User: The target is the DUF4878 domain-containing protein from Geodermatophilus aquaeductus.

Target sequence: MVLVTAGVAAWLTFTDAHRSPRAVAEAFLTANERHDWAASWELLCRSEQLRHESFAMWSDVQDLRVEIRSPALEGETVTVEDVRPNERSARPSYVIDLEHDLGSAVYFDTLLVVEEDGEYRACGQP

Starting nanobody, numbered sequentially along the chain: EVQLVESGGGLVQAGGSLRLSCVASGITIEEHWMAWYRQPPGNERDWVATIAEETTKYADSVKGRFTVSRDNAKNTLYLQMNSLEPEDTATYYCWDMDEFIWGQGTLVTVSS

Predicted complex (target, then binder):
Amino acid sequence: MVLVTAGVAAWLTFTDAHRSPRAVAEAFLTANERHDWAASWELLCRSEQLRHESFAMWSDVQDLRVEIRSPALEGETVTVEDVRPNERSARPSYVIDLEHDLGSAVYFDTLLVVEEDGEYRACGQP
Amino acid sequence: EVQLVESGGGLVQAGGSLRLSCVASGITIEEHWMAWYRQPPGNERDWVATIAEETTKYADSVKGRFTVSRDNAKNTLYLQMNSLEPEDTATYYCWDMDEFIWGQGTLVTVSS
Repeated sequence: MVLVTAGVAAWLTFTDAHRSPRAVAEAFLTANERHDWAASWELLCRSEQLRHESFAMWSDVQDLRVEIRSPALEGETVTVEDVRPNERSARPSYVIDLEHDLGSAVYFDTLLVVEEDGEYRACGQP
Repeated sequence: EVQLVESGGGLVQAGGSLRLSCVASGITIEEHWMAWYRQPPGNERDWVATIAEETTKYADSVKGRFTVSRDNAKNTLYLQMNSLEPEDTATYYCWDMDEFIWGQGTLVTVSS
């Protein structure tokens, strides 16, 4: 969420995006819902950024995915349903359970969140 | 492992046509989002066309002249290029949008 209020409030909101697995997941979902590809790119883990090659490629691919799927996903809301430690990982990571609500249908998937250099990052799987 | 191999490039006069092919292995091309990109000499790669499920999309510069399609039995992606212009000169790349794998490219040169 982008705040139009005092700088302190905006700073705390930005800082909070990296402070917990839930916060980064929610910031990532919000950025994607707004098509703010720069914001979602900055929340990606390093390995995902490398996999997508560059911000330019990330942005282009996201625009195409929206254009192709927007009729089917119109009105979709996505929420964090649960945050679970990834017990099979040697490094700190979390599985974020996501609920997709289209009004007429509900489905679930997951997002991986990892810790890198003291910050949490979205690190989705293929 | 996933491999994409393009072919069909060459030298063609302006106004001419070429059909590019991209043979895929290690994936079922019907199940993936596939794209064509091109890299003009001295420039960055530009998106050309995407085929995803039942949908095709094209860059404005090629709409009406280029058609992306696939032959699922041959696991092959095609780009039919008509009414070619010198500005279409580029190395054309096939790209698997799901695996993030590029082919090696095929050069198309359009002369005036």

Expert: Every structure here is a computed model, and every effect on binding is predicted from those models rather than measured.

User: The first step is E54A+T55V, in CDR2. Does this variant hold on to the target more tightly?

Expert: Seemingly not; its predicted grip stays similar. Position 54 makes no stable contact as glutamate or alanine, and Val55 rests on the target's Ile68 as the similarly shaped threonine does. The starting design remains the reference.

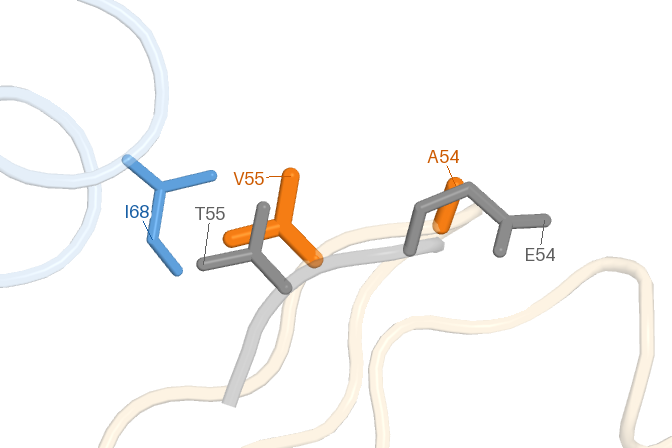
E54A+T55V beside target Ile68, with old side chains gray, new ones orange and target residues blue. Here and below, any dashes link polar atoms that lie close in one sampled model; some don't hold up in repeat predictions, and the text doesn't count them.

User: For K57H+D98W, which way does binding move?

Expert: Downward: predicted binding deteriorates. In the reference, the binder's Lys57 lies against target Glu67 and Ile68 and forms a salt bridge with Glu67, while Asp98 in CDR3 pairs with target Arg65. The swaps remove both charges, but the variant has no reliable placement, so the cause is uncertain.

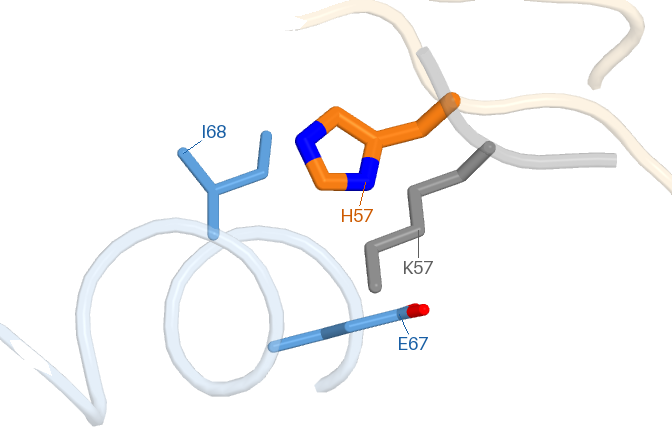
K57H near target Glu67 and Ile68.

User: If you tried W33I, what would you anticipate?

Expert: A decline in predicted binding. Trp33 in CDR1 spreads across the target's Arg65, Ile68 and Arg69. The smaller isoleucine may cover too little of that surface in this design, though there is no dependable model of its contacts.

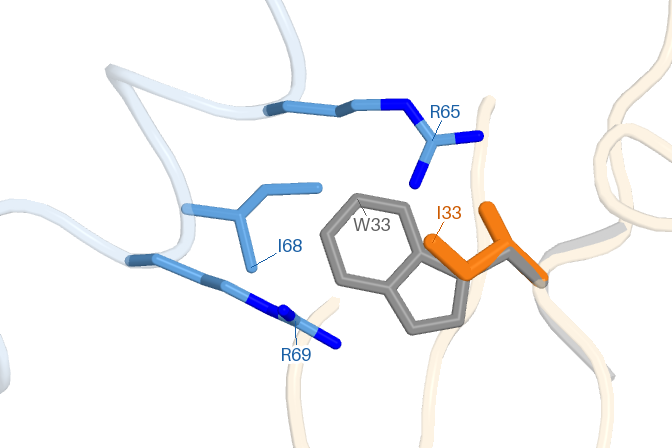
W33I, overlaid on the reference's pose, with target Arg65, Ile68 and Arg69.

User: Does D98I+F100L tighten the hold?

Expert: Apparently not; the modelled hold is about the same. In CDR3, Leu100 keeps phenylalanine's contacts with target Arg51 and His52, while Ile98 gives up the salt bridge to Arg65. Elsewhere, binder Met97 gains target Leu64 and binder Thr55 leaves Ile68, so gains and losses may balance.

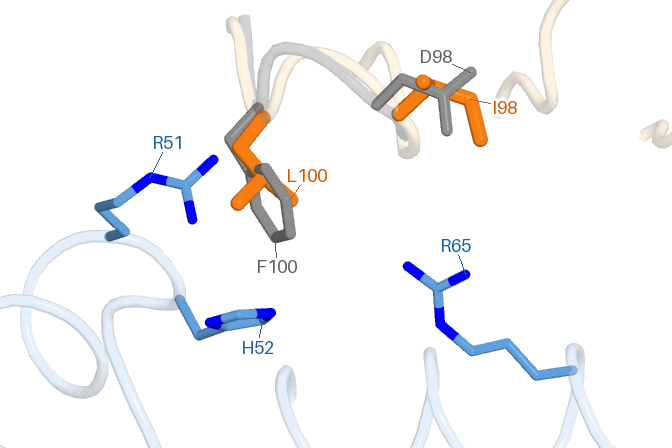
D98I+F100L with target Arg51, His52 and Arg65.

User: In which direction does T50Q+F100I take binding?

Expert: Sharply downward, by prediction. In the reference, Thr50 in CDR2 only grazes target Leu64 and Ile68, and Phe100 leans on Arg51 and His52. The variant cannot be placed with confidence. A longer glutamine could crowd the target helix, or the branching of isoleucine could fit poorly, but neither swap can be singled out.

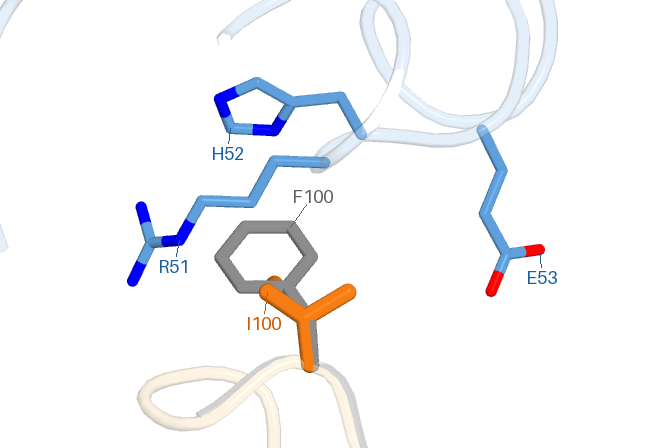
F100I, overlaid on the reference's pose, with target Arg51, His52 and Glu53.

User: What would you expect from T55R+W95Y?

Expert: Essentially no change in computed binding. Tyr95 in CDR3 meets target Met57 and Val61 as tryptophan does, suggesting that a smaller ring suffices. Arg55 reaches target Ser70 and Pro71 instead of Ile68, which binder Thr50 now contacts. The binder's Glu53 loses its salt bridge to target Arg69.

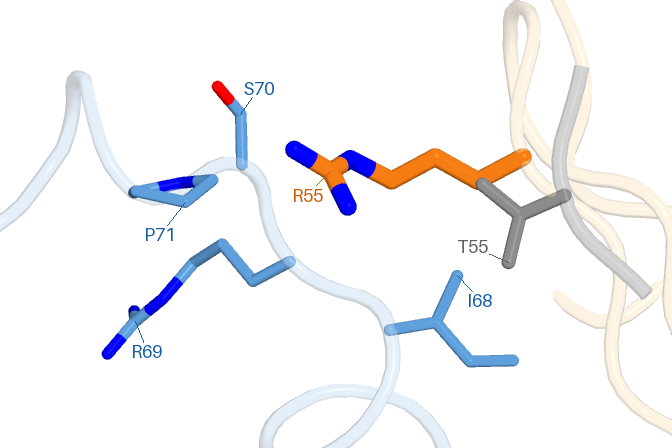
T55R with target Ile68, Arg69, Ser70 and Pro71.

User: Does the D98S+F100L variant grip more firmly?

Expert: Seemingly not; the predicted grip is comparable. Ser98 drops the salt bridge to target Arg65, and Leu100 stays against Arg51 and His52. Again binder Met97 picks up target Leu64 as Thr55 loses Ile68. A small polar residue at 98 thus behaves much like the hydrophobic isoleucine.

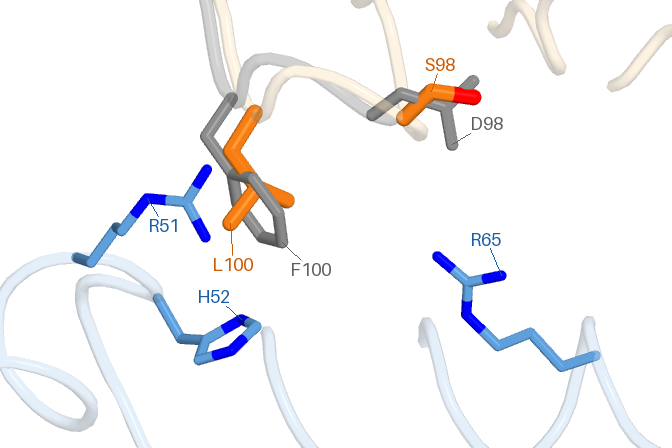
D98S+F100L with target Arg51, His52 and Arg65.

User: For F100W, what is the direction of any change?

Expert: Upward: predicted binding improves. Where Phe100 contacts target Arg51 and His52, Trp100 lies against His52, Glu53, Met57 and Val61, and hydrogen bonds to Glu53 and the Arg51 backbone. Binder Thr50 also settles against target Leu64. Tryptophan offers a broader ring system and an NH donor, which probably suit this partly hydrophobic, partly polar patch. This variant becomes the reference.

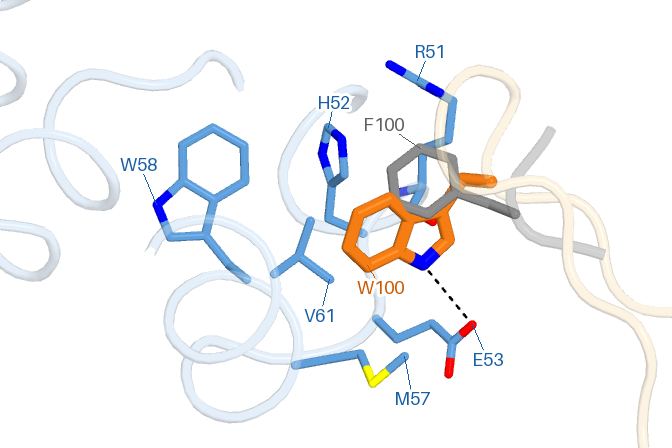
F100W with target Arg51, His52, Glu53, Met57, Trp58 and Val61.

User: If you tried T55V on that reference, what would follow?

Expert: Essentially no predicted change. Threonine and valine both touch target Ile68, so the hydroxyl that distinguishes them appears to matter little.

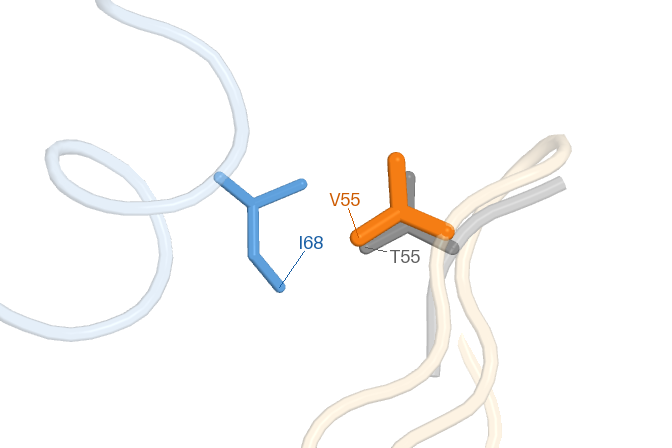
T55V beside target Ile68.

User: Does A52R hold the target more tightly?

Expert: Seemingly not; its predicted grip loosens greatly. Ala52 in CDR2 just brushes target Ile68, and the arginine variant finds no convincing bound arrangement. There may be too little room for a long, charged side chain beside that hydrophobic residue.

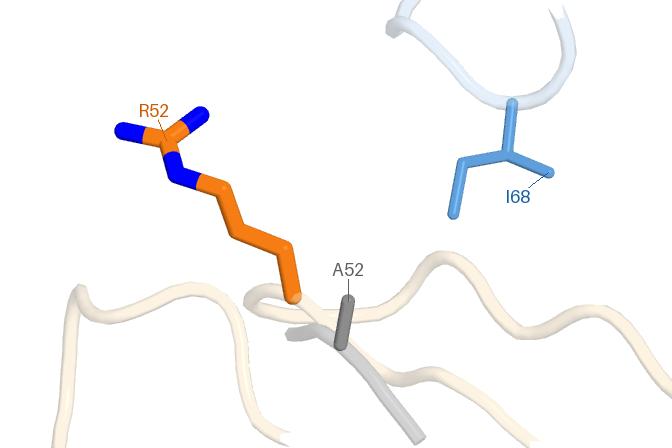
A52R beside target Ile68.

User: Which way does binding go with W33Y+W100H?

Expert: Steeply downward, in the prediction. The reference's Trp33 covers target Arg65, Ile68 and Arg69, and its Trp100 spans the patch from Arg51 to Val61. Two smaller, more polar rings plausibly bury less surface, but the variant has no trustworthy structure, and the loss cannot be divided between the swaps.

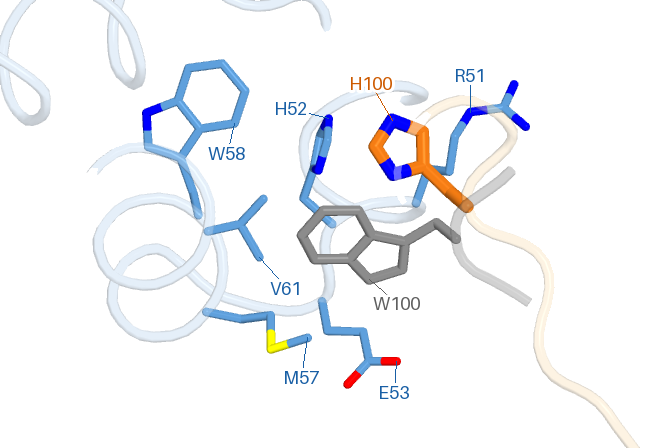
W100H with target Arg51, His52, Glu53, Met57, Trp58 and Val61.

User: What outcome would you anticipate for A52L+W100L?

Expert: A large predicted decline. Leu100 reaches only target Arg51 and His52, without tryptophan's hydrogen bonds, and Leu52 makes no lasting contact where alanine skims Ile68. Binder Glu53 and Asp98 lose their salt bridges to target Arg69 and Arg65, and Thr50 shifts from target Leu64 to Ile68. Losing the tryptophan probably hurts, and bulk at 52 may add to it.

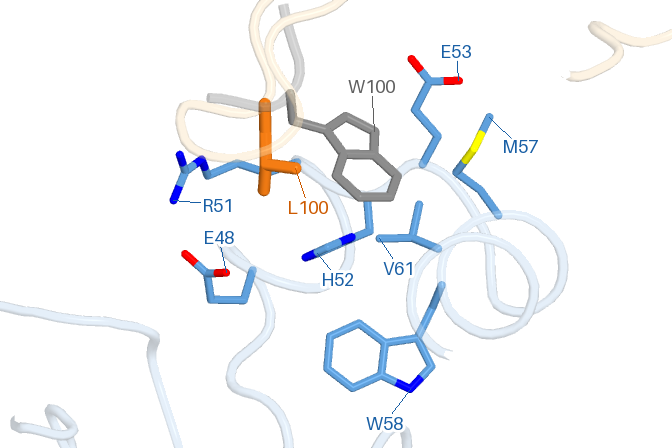
W100L with target Glu48, Arg51, His52, Glu53, Met57, Trp58 and Val61.

User: Does W33I+W95F give a tighter hold?

Expert: Seemingly yes; predicted binding improves. Ile33 keeps target Arg65 and Ile68 but not Arg69, and Phe95 keeps Val61 but not Met57. Binder Met97 gains target Val61 and Arg65, Thr50 moves from Leu64 to Ile68, and binder Glu53 loses its bridge to Arg69.

The smaller side chains may let their neighbours settle closer to the helix. Since W33I alone is unfavorable in the starting design, its effect may depend on Phe95, Trp100 or both. Both swaps join F100W in the new reference.

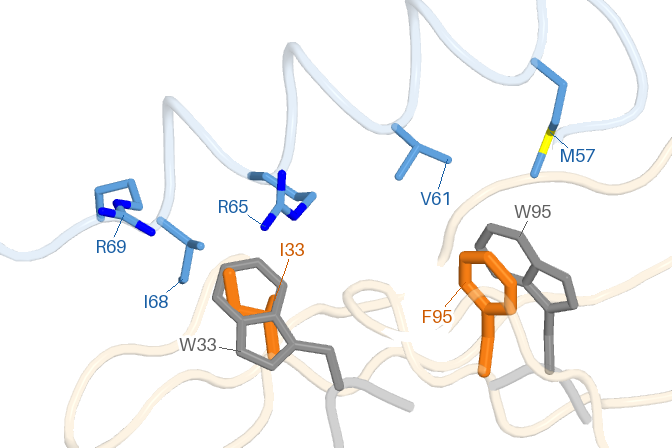
W33I+W95F with target Met57, Val61, Arg65, Ile68 and Arg69.

User: For F95S, which way does binding shift?

Expert: Far downward, as modelled. Phe95 sits against target Val61, whereas serine has no consistent partner. Binder Trp100 also loses target Glu53, and Ala52 loses Ile68, although framework Arg45 gains Met57. Removing the ring likely leaves a gap over a hydrophobic surface and unsettles the surrounding contacts.

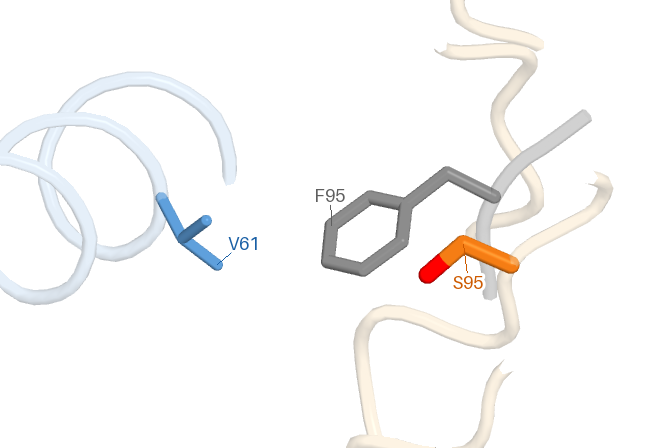
F95S beside target Val61.

User: What would you expect if you tried D98Q+W100Y?

Expert: A decline in computed binding. Tyr100 retains target His52, Trp58 and Val61 but lacks tryptophan's contacts with Met57 and Glu53, including the hydrogen bond. Gln98 trades the Arg65 salt bridge for a glancing touch. Binder Phe95 gains target Met57, while Met97 loses Arg65. The smaller ring is a plausible cause, though this pair does not isolate it.

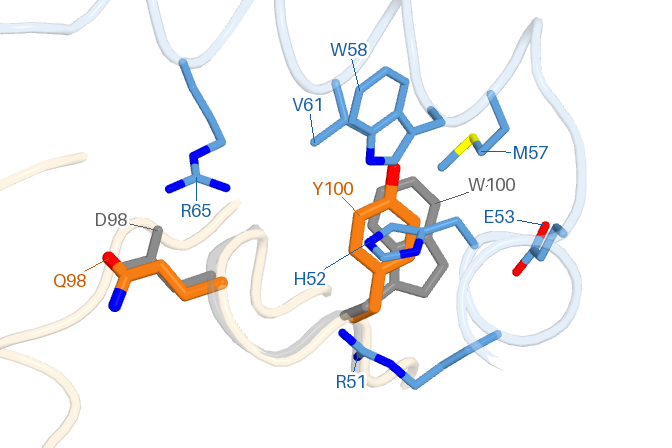
D98Q+W100Y with target Arg51, His52, Glu53, Met57, Trp58, Val61 and Arg65.

User: Does I29V+E31K hold on more tightly?

Expert: Apparently not; the predicted grip stays similar. Neither CDR1 position engages the target steadily before or after, which may be why even a charge reversal makes little difference.

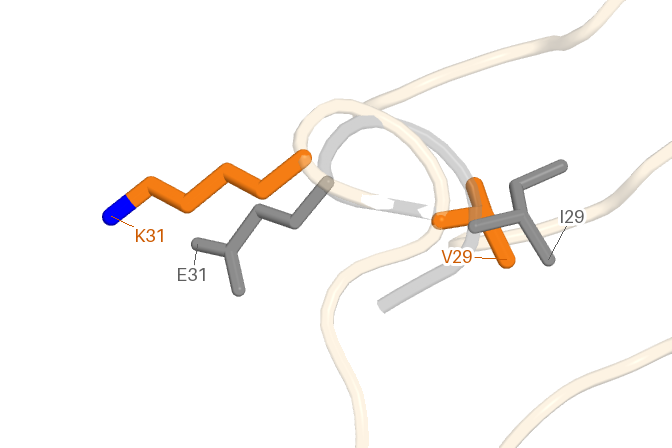
I29V+E31K, with no target residue near enough to draw.

User: In which direction does T55L move binding?

Expert: In neither, by prediction. Leucine rests on target Ile68 just as threonine does, and its extra hydrophobic bulk brings no evident benefit.

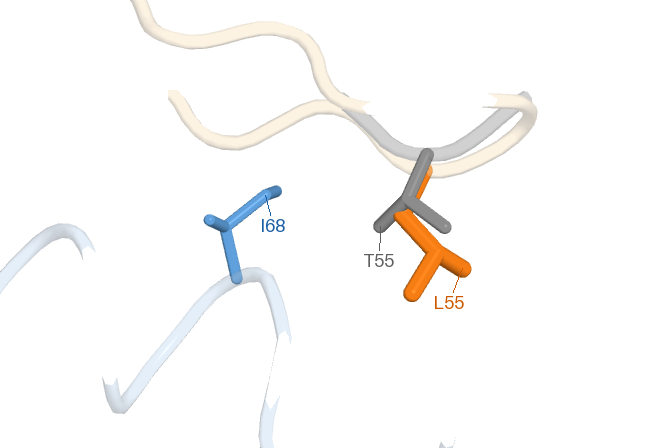
T55L beside target Ile68.

User: What would you anticipate from T55V in the present reference?

Expert: Essentially no change in modelled binding. Val55 touches target Ile68 more lightly than threonine does, and binder Ala52 loses its contact with the same residue. Those contacts seem to contribute little.

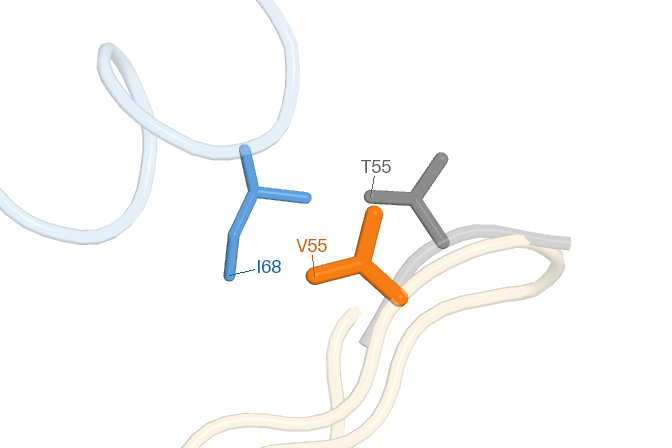
T55V next to target Ile68.

User: Does D98S strengthen the grip?

Expert: Seemingly not; the computed grip is much the same. Serine only brushes target Arg65, where aspartate forms a salt bridge. This single swap suggests that the bridge is dispensable, perhaps because pairing the charges barely repays the cost of taking them out of water.

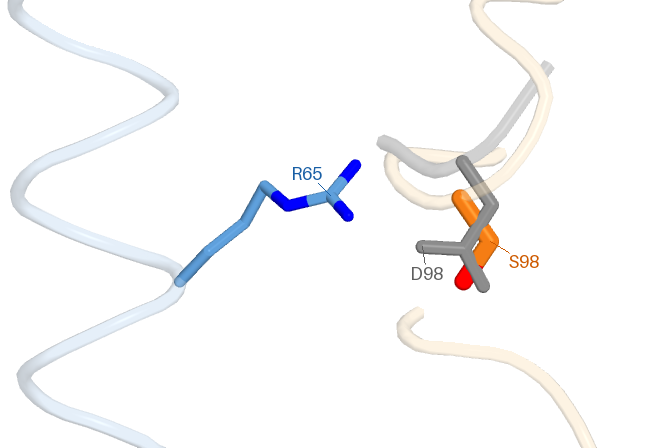
D98S beside target Arg65.

User: Which design is best overall?

Expert: The one carrying W33I+W95F+F100W. It is predicted to bind far better than the start, with moderate confidence in the modelled interface.

Its sequence: EVQLVESGGGLVQAGGSLRLSCVASGITIEEHIMAWYRQPPGNERDWVATIAEETTKYADSVKGRFTVSRDNAKNTLYLQMNSLEPEDTATYYCFDMDEWIWGQGTLVTVSS

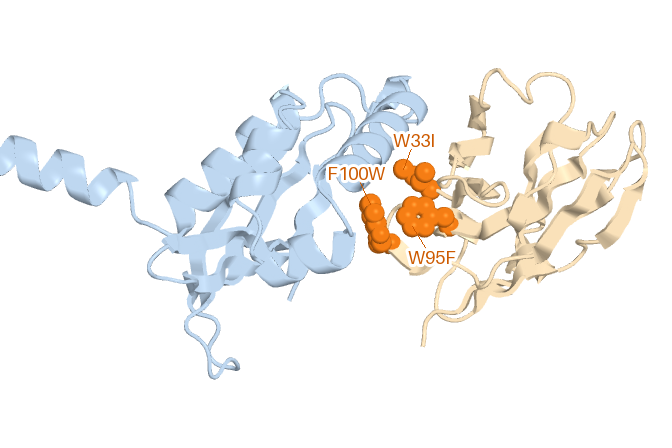
The whole final complex, with the target pale blue, the binder pale orange and the side chains of W33I+W95F+F100W as orange spheres.

User: What does this target want from a binder?

Expert: The predictions favor hydrophobic coverage of the target's helical face at Met57, Val61, Leu64 and Ile68, with polar partners for its loop residue Glu53. The clearest preference is tryptophan at binder position 100, which spans target His52, Met57, Trp58 and Val61 and hydrogen bonds to Glu53. Position 95 favors an aromatic ring over target Val61. Isoleucine at 33 suits target Arg65 and Ile68, at least alongside Phe95 and Trp100.

In the model, binder Met97 and framework Tyr37, Trp47 and Trp102 extend the hydrophobic cover, while Arg45 and Trp102 engage target Glu53, but no swap tests those positions. Binder positions 55 and 98 accept several kinds of side chain without a predicted gain.

The predictions argue against serine at 95, smaller replacements for Trp100 and bulk at 52, especially arginine. They also suggest caution with Tyr33, Gln50 and His57 in the binder, although each appears only in an unfavorable pair of swaps.